# Side-chain replacements in a minibinder against a Wilms tumor protein 1-interacting-like protein

An arginine set among valines on a short strand marks the site studied here, on a Wilms tumor protein 1-interacting-like protein from Protostomia. All structures and binding effects described are computed predictions, not measurements.

Target sequence: MNNKIYCVQDYHRIFAPKCAACGGAITPLEGTDETVRVVSMDKDYHVDCYTCEDCGLQLTDEPSQRCYPLDNHLLCQTCHLKRIGVI

Starting minibinder, 92 residues: NAESYYNGFIVIYRKKLISVEENEDDDGEIIFVFDEILEVPGDATEEEVIEIFEKVARREPGFKLVLESIEFDEENGIWIIRFKSIGIKKKQ

Structure prediction before any mutation:
């Protein structure tokens, strides 16, 4: 049978997690066999897609770049406060 | 509570396929083995790190997990969880 000829590409097509921001498959880093993703709020993201939806700030665990979600939207603190009317 | 604990938390999840083998049994099962790493923020407690491992790593049903280590990386200020996962695709 041809099952022995499973390629790495077929595996990734079948099993790749999908980015909750862009909907695209999270596939290995260029030149590697390794996938890298952000897991937050039970969702998967490309590292570069884990950004504030309103201003584009890259979100990280650093205090100045931390995510403050609103209704499952990814927001930085400033944009969160703007949406809820505090500033 | 678990909801406030995970709010805004980021975990870096690295996953690398290390082998693909066909089971020698007649049913032709395909066995996938992965090296996996979770990087967890250093301000998490040991108890929180274990909870994150259980919640994040076990999201994919049908995989067997083999925990290898949980270590605090003092140089980078993060927790590193290393494990293997073993998945089986059945012939249909």
């Amino acid at each position: 049978m041809n099952n022995k000829i499973y390629c790495v590409q077929d595996y990734h097509r079948i099993f790749a997690p999908k980015c909750a921001a862009c909907g695209g498959a999270i596939t290995p880093l260029e030149g590697t066999d390794e996938t890298v993703r952000v897991v937050s709020m039970d969702k998967d993201y490309h590292v570069d897609c884990y950004t504030c939806e309103d201003c584009g700030l890259q979100l990280t665990d650093e205090p100045s770049q931390r995510c403050y979600p609103l209704d499952n939207h990814l927001l930085c603190q400033t944009c969160h406060l703007k949406r809820i009317g505090v500033i | 509570n678990a909801e406030s604990y995970y709010n805004g938390f980021i975990v870096i999840y690295r996953k690398k396929l290390i082998s693909v083998e066909e089971n020698e049994d007649d049913d032709g099962e395909i066995i996938f083995v992965f090296d996996e790493i979770l990087e967890v923020p250093g301000d998490a407690t040991e108890e929180e790190v274990i909870e994150i491992f259980e919640k994040v790593a076990r999201r994919e049903p049908g995989f067997k997990l083999v925990l290898e280590s949980i270590e605090f990386d003092e140089e980078n200020g993060i927790w590193i969880i290393r494990f293997k996962s073993i998945g089986i695709k059945k012939k249909q």

In the starting model, the binder's first strand paired with the target strand through backbone hydrogen bonds to Thr35, Arg37 and Val39. Each step altered the best design so far, called the template, and was compared with it. Residues belong to the binder unless assigned to the target.

Step 1. Introduced into the template, proline in place of Ala2 and valine in place of Tyr13 produced a predicted gain in binding. Position 2 made no steady contact either way. Val13 kept the backbone bond and packing with target Arg37 but lost target Val39, while Ile12 gained target Val38. A compact, strand-favoring valine may seat the strand better, although neither replacement was tested alone. Both were carried forward.

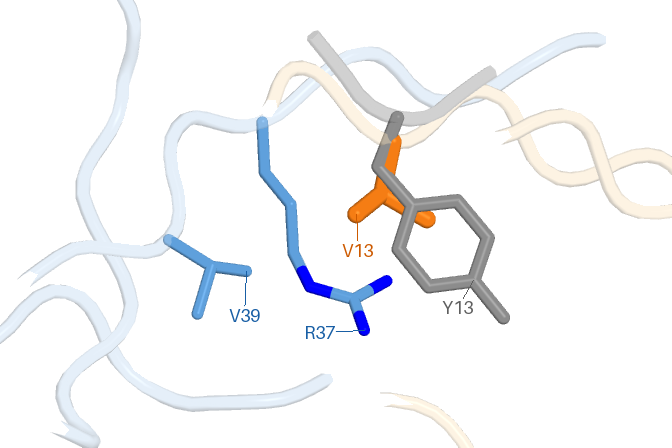
Valine in place of Tyr13 beside target Arg37 and Val39, with the old side chain gray, the new one orange and target residues blue. Dashes in these pictures mark polar contacts in a single prediction; only those that persist from model to model count as bonds in the text.

Step 2. Phenylalanine in place of Val13 and tyrosine in place of Phe34 were evaluated together, and the prediction was strongly unfavorable. The ring at 13 reached target Val39, but Ile12 lost target Val38, reversing the previous exchange. Tyr34 only grazed target Tyr11. An aromatic residue at 13 may unseat its neighbor, though Tyr34 could also be responsible. The template stood.

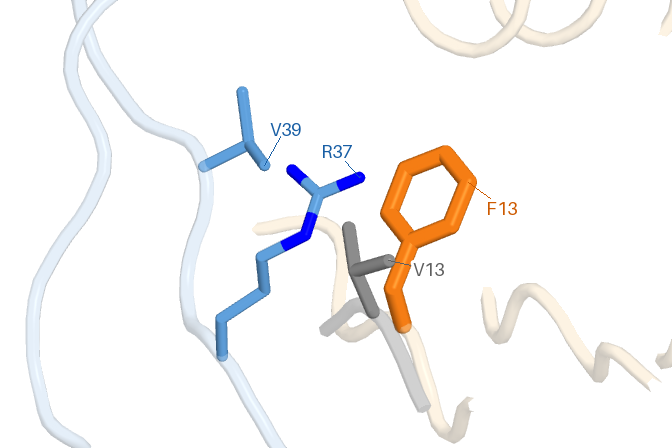
Phenylalanine in place of Val13, with target Arg37 and Val39.

Step 3. Phenylalanine in place of Val11 and aspartate in place of Ile12 likely made a far poorer binder, and were dropped. Phe11 added packing on target Val39, but Asp12 only brushed target Arg37 and Val38. Exchanging hydrophobic packing on Val38 for a charged group plausibly cost more than new contacts at Arg59 and Glu60 returned.

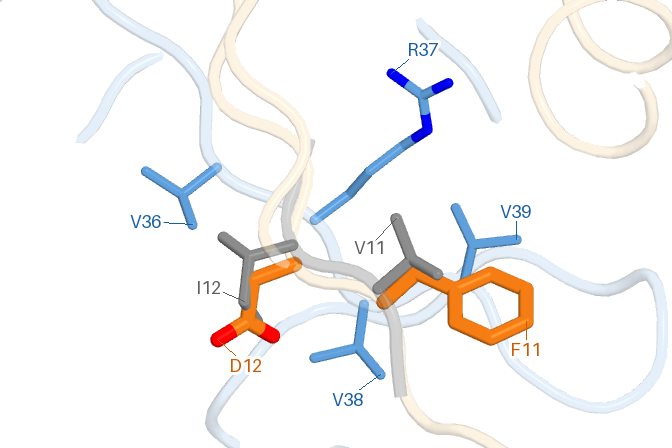
Phenylalanine in place of Val11 and aspartate in place of Ile12, along target residues Val36 to Val39.

Step 4. With methionine in place of Arg14 and leucine in place of Phe34, the design was predicted to bind no differently. Position 14 traded packing on target Glu34 and Val36 for a backbone bond to target Thr35, and Leu34 met target Tyr11. The pose shifted, with Phe9 taking up target Val38 and Tyr50 while Ile10 lost its contacts. These changes may have cancelled, and neither replacement was kept.

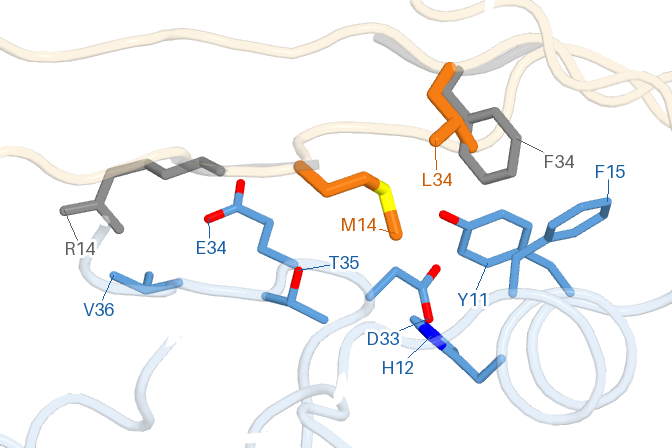
Methionine in place of Arg14 and leucine in place of Phe34, near target Tyr11, Glu34, Thr35 and Val36.

Step 5. The computed binding call for asparagine in place of Gly8 and leucine in place of Ile10 was a gain. Asn8 lightly touched the target loop from Arg66 to Pro69, where glycine had made no steady contact. Leu10 added target Val38 to the existing contacts with target Tyr50, Thr60 and Asp61, and Arg14 gained a salt bridge to target Glu34. Broader coverage may explain the result, but the credit could not be divided. Both entered the template.

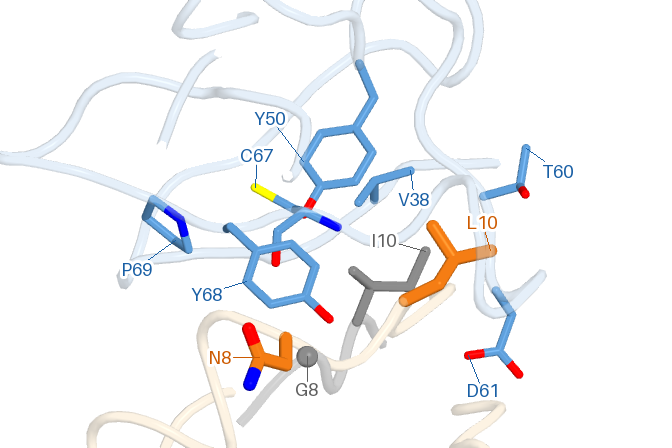
Leucine in place of Ile10 and asparagine in place of Gly8, with target Val38, Tyr50 and Cys67 to Pro69.

Step 6. Tyrosine in place of Asn7 tightened the binder's predicted hold. Asn7 had rested on target Pro69, whereas the tyrosine lay against target Arg66 and Tyr68, both suitable partners for an aromatic ring. Asn8 now packed on Pro69 and hydrogen-bonded to target Ser40 and the backbone of target Cys67. This single replacement thus appeared to anchor its neighbor too, and it was retained.

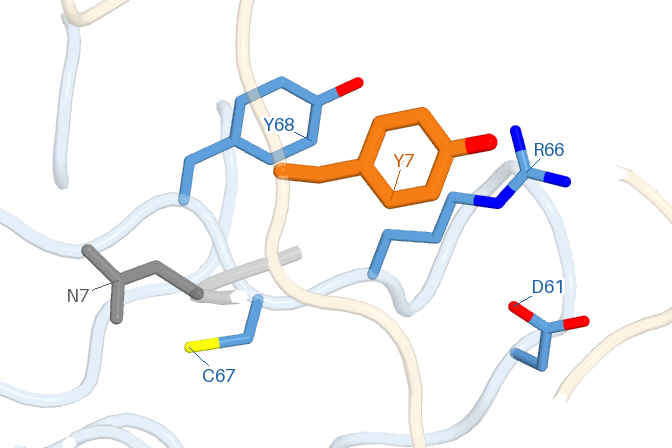
Tyrosine in place of Asn7 near target Arg66 and Tyr68, with the old binder laid onto the new pose.

Step 7. Arginine in place of Lys16 and alanine in place of Gly62 produced no net change in predicted binding. Arg16 still lay against target Asp33 but lacked the lysine's salt bridge, suggesting that this bridge contributed little. Position 62 remained off the interface, and the template was unchanged.

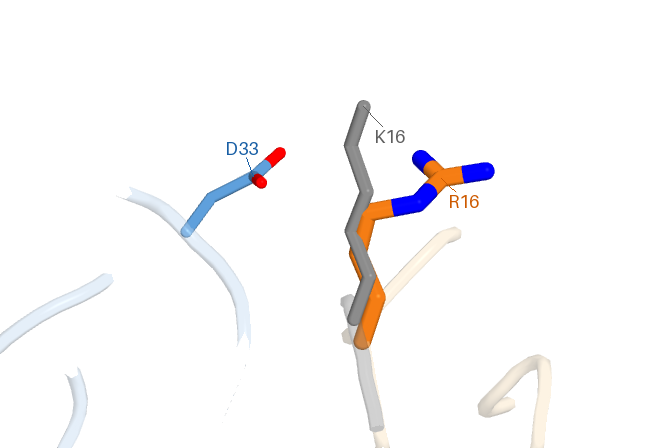
Arginine in place of Lys16, with target Asp33.

Step 8. Asparagine in place of Gly28 and leucine in place of Gly87 were evaluated, and the prediction was neutral. Neither position held a steady target contact before or after. A new contact between Phe32 and target Cys7 brought no evident benefit, and the pair was set aside.

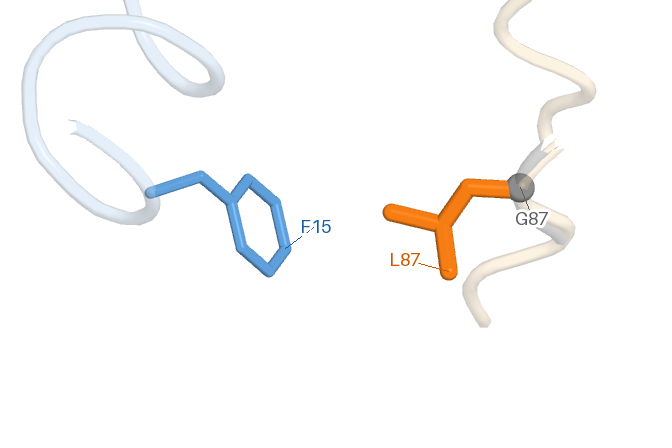
Leucine in place of Gly87, with target Phe15.

Step 9. Valine in place of Ile81 left the binder likely on par with the template. Both side chains sat in the fourth strand, away from the target, which probably explains why removing one methyl group mattered little. Ile81 stayed.

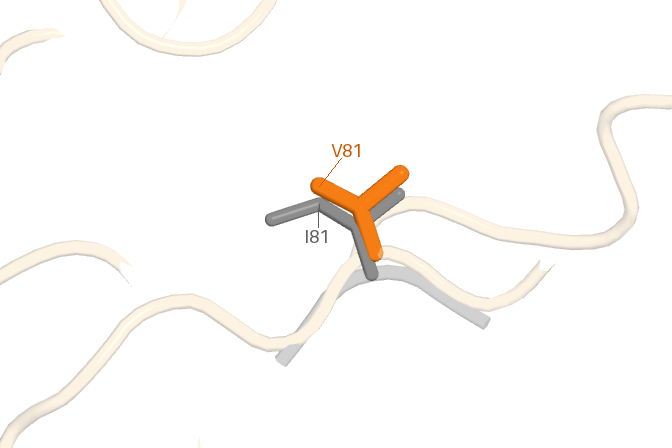
Valine in place of Ile81, with no target residue close enough to draw.

Step 10. Proline in place of Lys15 and tyrosine in place of Phe34 made the design bind far worse in the prediction, and both were discarded. No reliable pose emerged, so new contacts could not be read. Lys15 had formed a backbone bond with target Thr35, and proline, lacking an amide hydrogen, could disrupt such pairing. However, Tyr34 was also present in the large loss at step 2 and may have contributed.

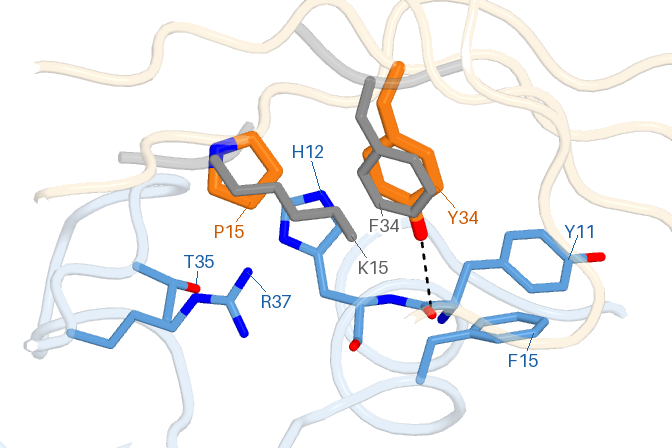
Proline in place of Lys15 and tyrosine in place of Phe34, with target Tyr11, Thr35 and Arg37.

Step 11. The computed binding call for tyrosine in place of Leu10 was no change. The ring contacted the same target residues, Val38, Tyr50, Thr60 and Asp61. This patch apparently accommodated a larger side chain without rewarding it, and leucine remained.

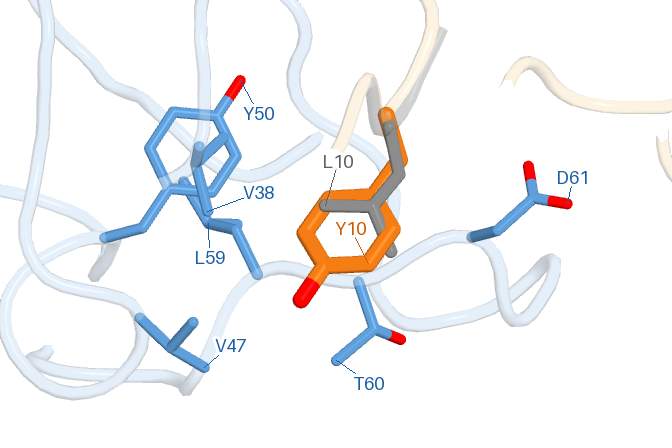
Tyrosine in place of Leu10, with target Val38, Tyr50, Thr60 and Asp61.

Step 12. With isoleucine in place of Ser4 and leucine in place of Lys89, the modelled hold was neither tighter nor looser. Position 4 exchanged a hydrogen bond to target His80 for packing on target Ile84, and Leu89 newly reached target Phe15. The hydrophobic contacts may only have offset the lost bond. Neither replacement was adopted.

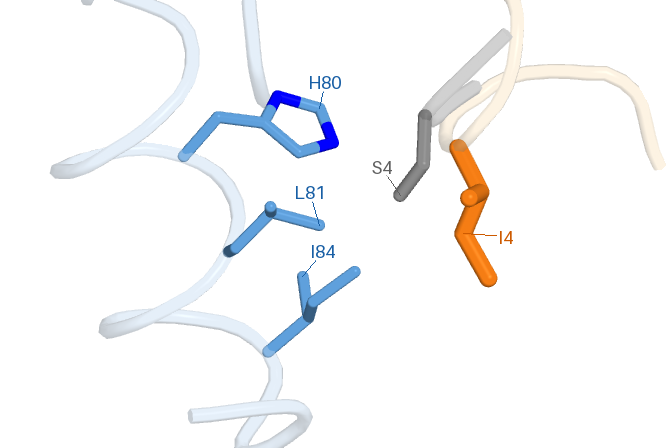
Isoleucine in place of Ser4, with target His80, Leu81 and Ile84.

Step 13. Introduced into the template, arginine in place of Lys15 produced no net change in predicted binding. The backbone bond to target Thr35 survived, although the new side chain lay near the like charge of target Arg37. This position seemed to act mainly through its backbone, and lysine was kept.

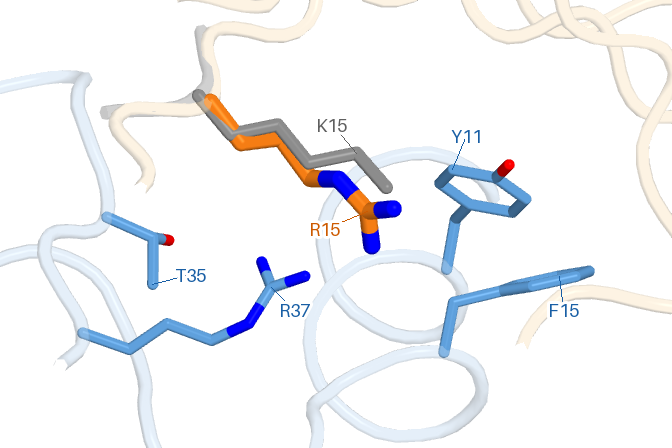
Arginine in place of Lys15, with target Thr35 and Arg37.

Step 14. Phenylalanine in place of Tyr6 and serine in place of Ile18 drew a neutral prediction. Either ring at 6 merely skimmed target Tyr68 and Pro69, so the hydroxyl probably had little role. Position 18 made no steady contact in either form. The template stood.

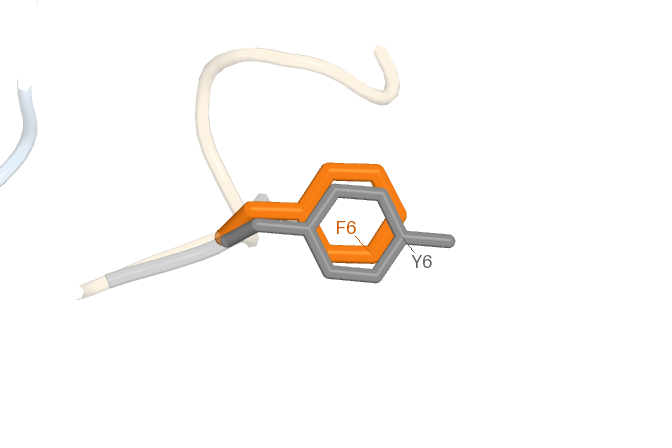
Phenylalanine in place of Tyr6, with no target residue close enough to draw.

Step 15. Isoleucine in place of Val11 and phenylalanine in place of Leu17 gave a binder likely equal to the template. Ile11 kept its backbone bond to target Val39 and added packing there, while position 17 extended from target Val8 to target Tyr11 and His12. The contacts did not explain why this extra packing brought no gain. Neither was carried forward.

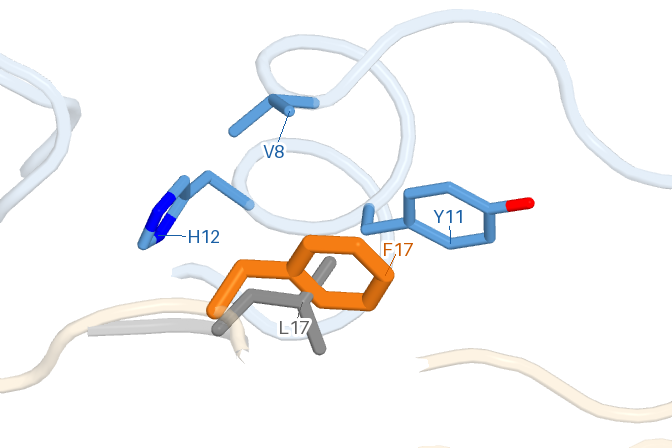
Phenylalanine in place of Leu17, with target Val8, Tyr11 and His12.

Step 16. Asparagine in place of Tyr7 and isoleucine in place of Leu10, both starting residues, were predicted to make the design bind worse. Ile10 kept all the leucine's partners. Asn7, however, lost target Arg66 and Tyr68, and Asn8 lost both hydrogen bonds and its packing on target Pro69. This mirrored step 6 and pointed to removal of the tyrosine as the likelier cause. Both reversions were rejected.

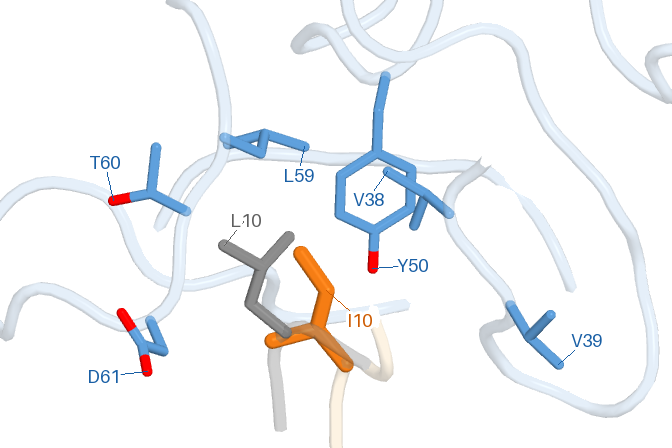
Isoleucine in place of Leu10, with target Val38, Tyr50, Thr60 and Asp61.

Step 17. The computed binding call for proline in place of Arg59 and glutamine in place of Glu60 was no change. Arg59 had contacted target Asp42 and Lys43 and formed a salt bridge with target Asp44, while Glu60 had paired with target Arg37. All these contacts vanished, and Val56 regained packing on target Val39. The charge pairs may contribute little because water competes for them. The template was unchanged.

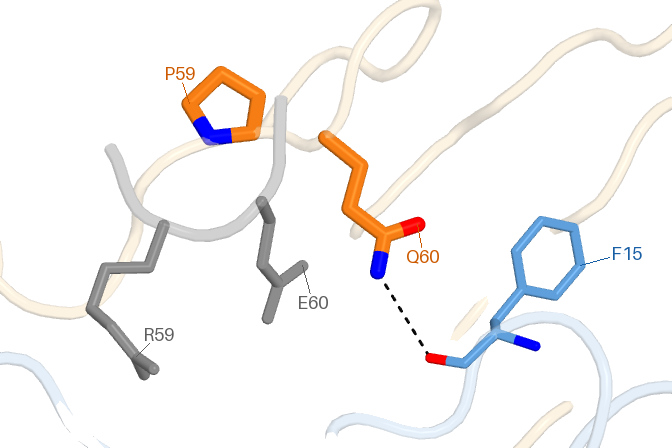
Proline in place of Arg59 and glutamine in place of Glu60, with target Phe15 and the old binder laid onto the new pose.

Step 18. Methionine in place of Lys89 left the predicted hold neither tighter nor looser. Met89 reached target Phe15, as leucine had, and Ile30 and Phe32 met target Cys7, while Lys16 lost its salt bridge to target Asp33. Hydrophobic contact at this edge again appeared to offer no net benefit, and lysine was retained.

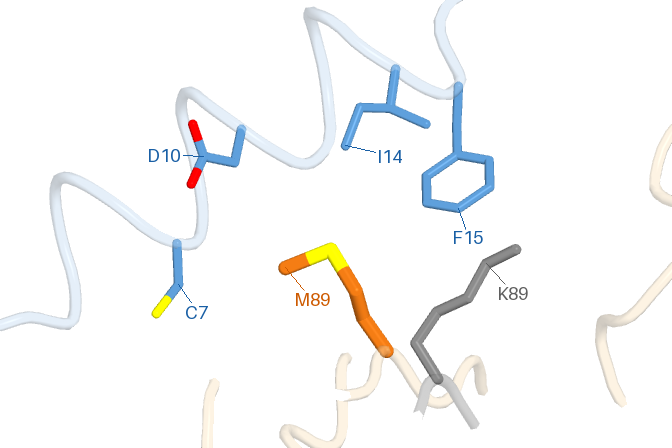
Methionine in place of Lys89, with target Cys7, Ile14 and Phe15.

The best design overall was the template from step 6, carrying Pro2, Tyr7, Asn8, Leu10 and Val13. It was predicted to bind far better than the starting design, with a confidently modelled interface.

Final sequence: NPESYYYNFLVIVRKKLISVEENEDDDGEIIFVFDEILEVPGDATEEEVIEIFEKVARREPGFKLVLESIEFDEENGIWIIRFKSIGIKKKQ

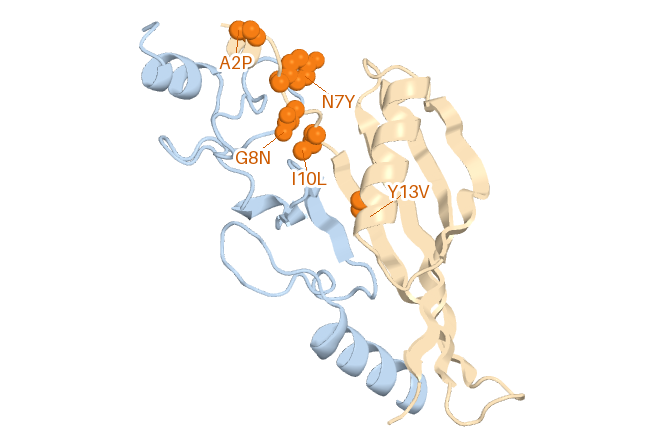
The final complex, with the target pale blue, the binder pale orange and side chains that differ from the start as orange spheres.

For this target, the predictions favor a binder strand whose backbone at positions 11, 13 and 15 pairs with target Val39, Arg37 and Thr35, with a hydrophobic residue at 12 over target Val38 and a compact one at 13. In the preceding loop, they favor tyrosine at 7 against target Arg66 and Tyr68, asparagine at 8 bonding to target Ser40 and Cys67, and leucine or a comparable bulky residue at 10 over target Val38 and Tyr50. The evidence for Tyr7 is the firmest, since it gave a gain on its own.

The predictions argue against asparagine at 7, phenylalanine at 11 or 13, aspartate at 12, proline at 15 and tyrosine at 34, although each of those losses came from a paired replacement. The salt bridges at 16, 59 and 60 appeared dispensable, and added packing on the target surface from Cys7 to Phe15 brought no predicted gain.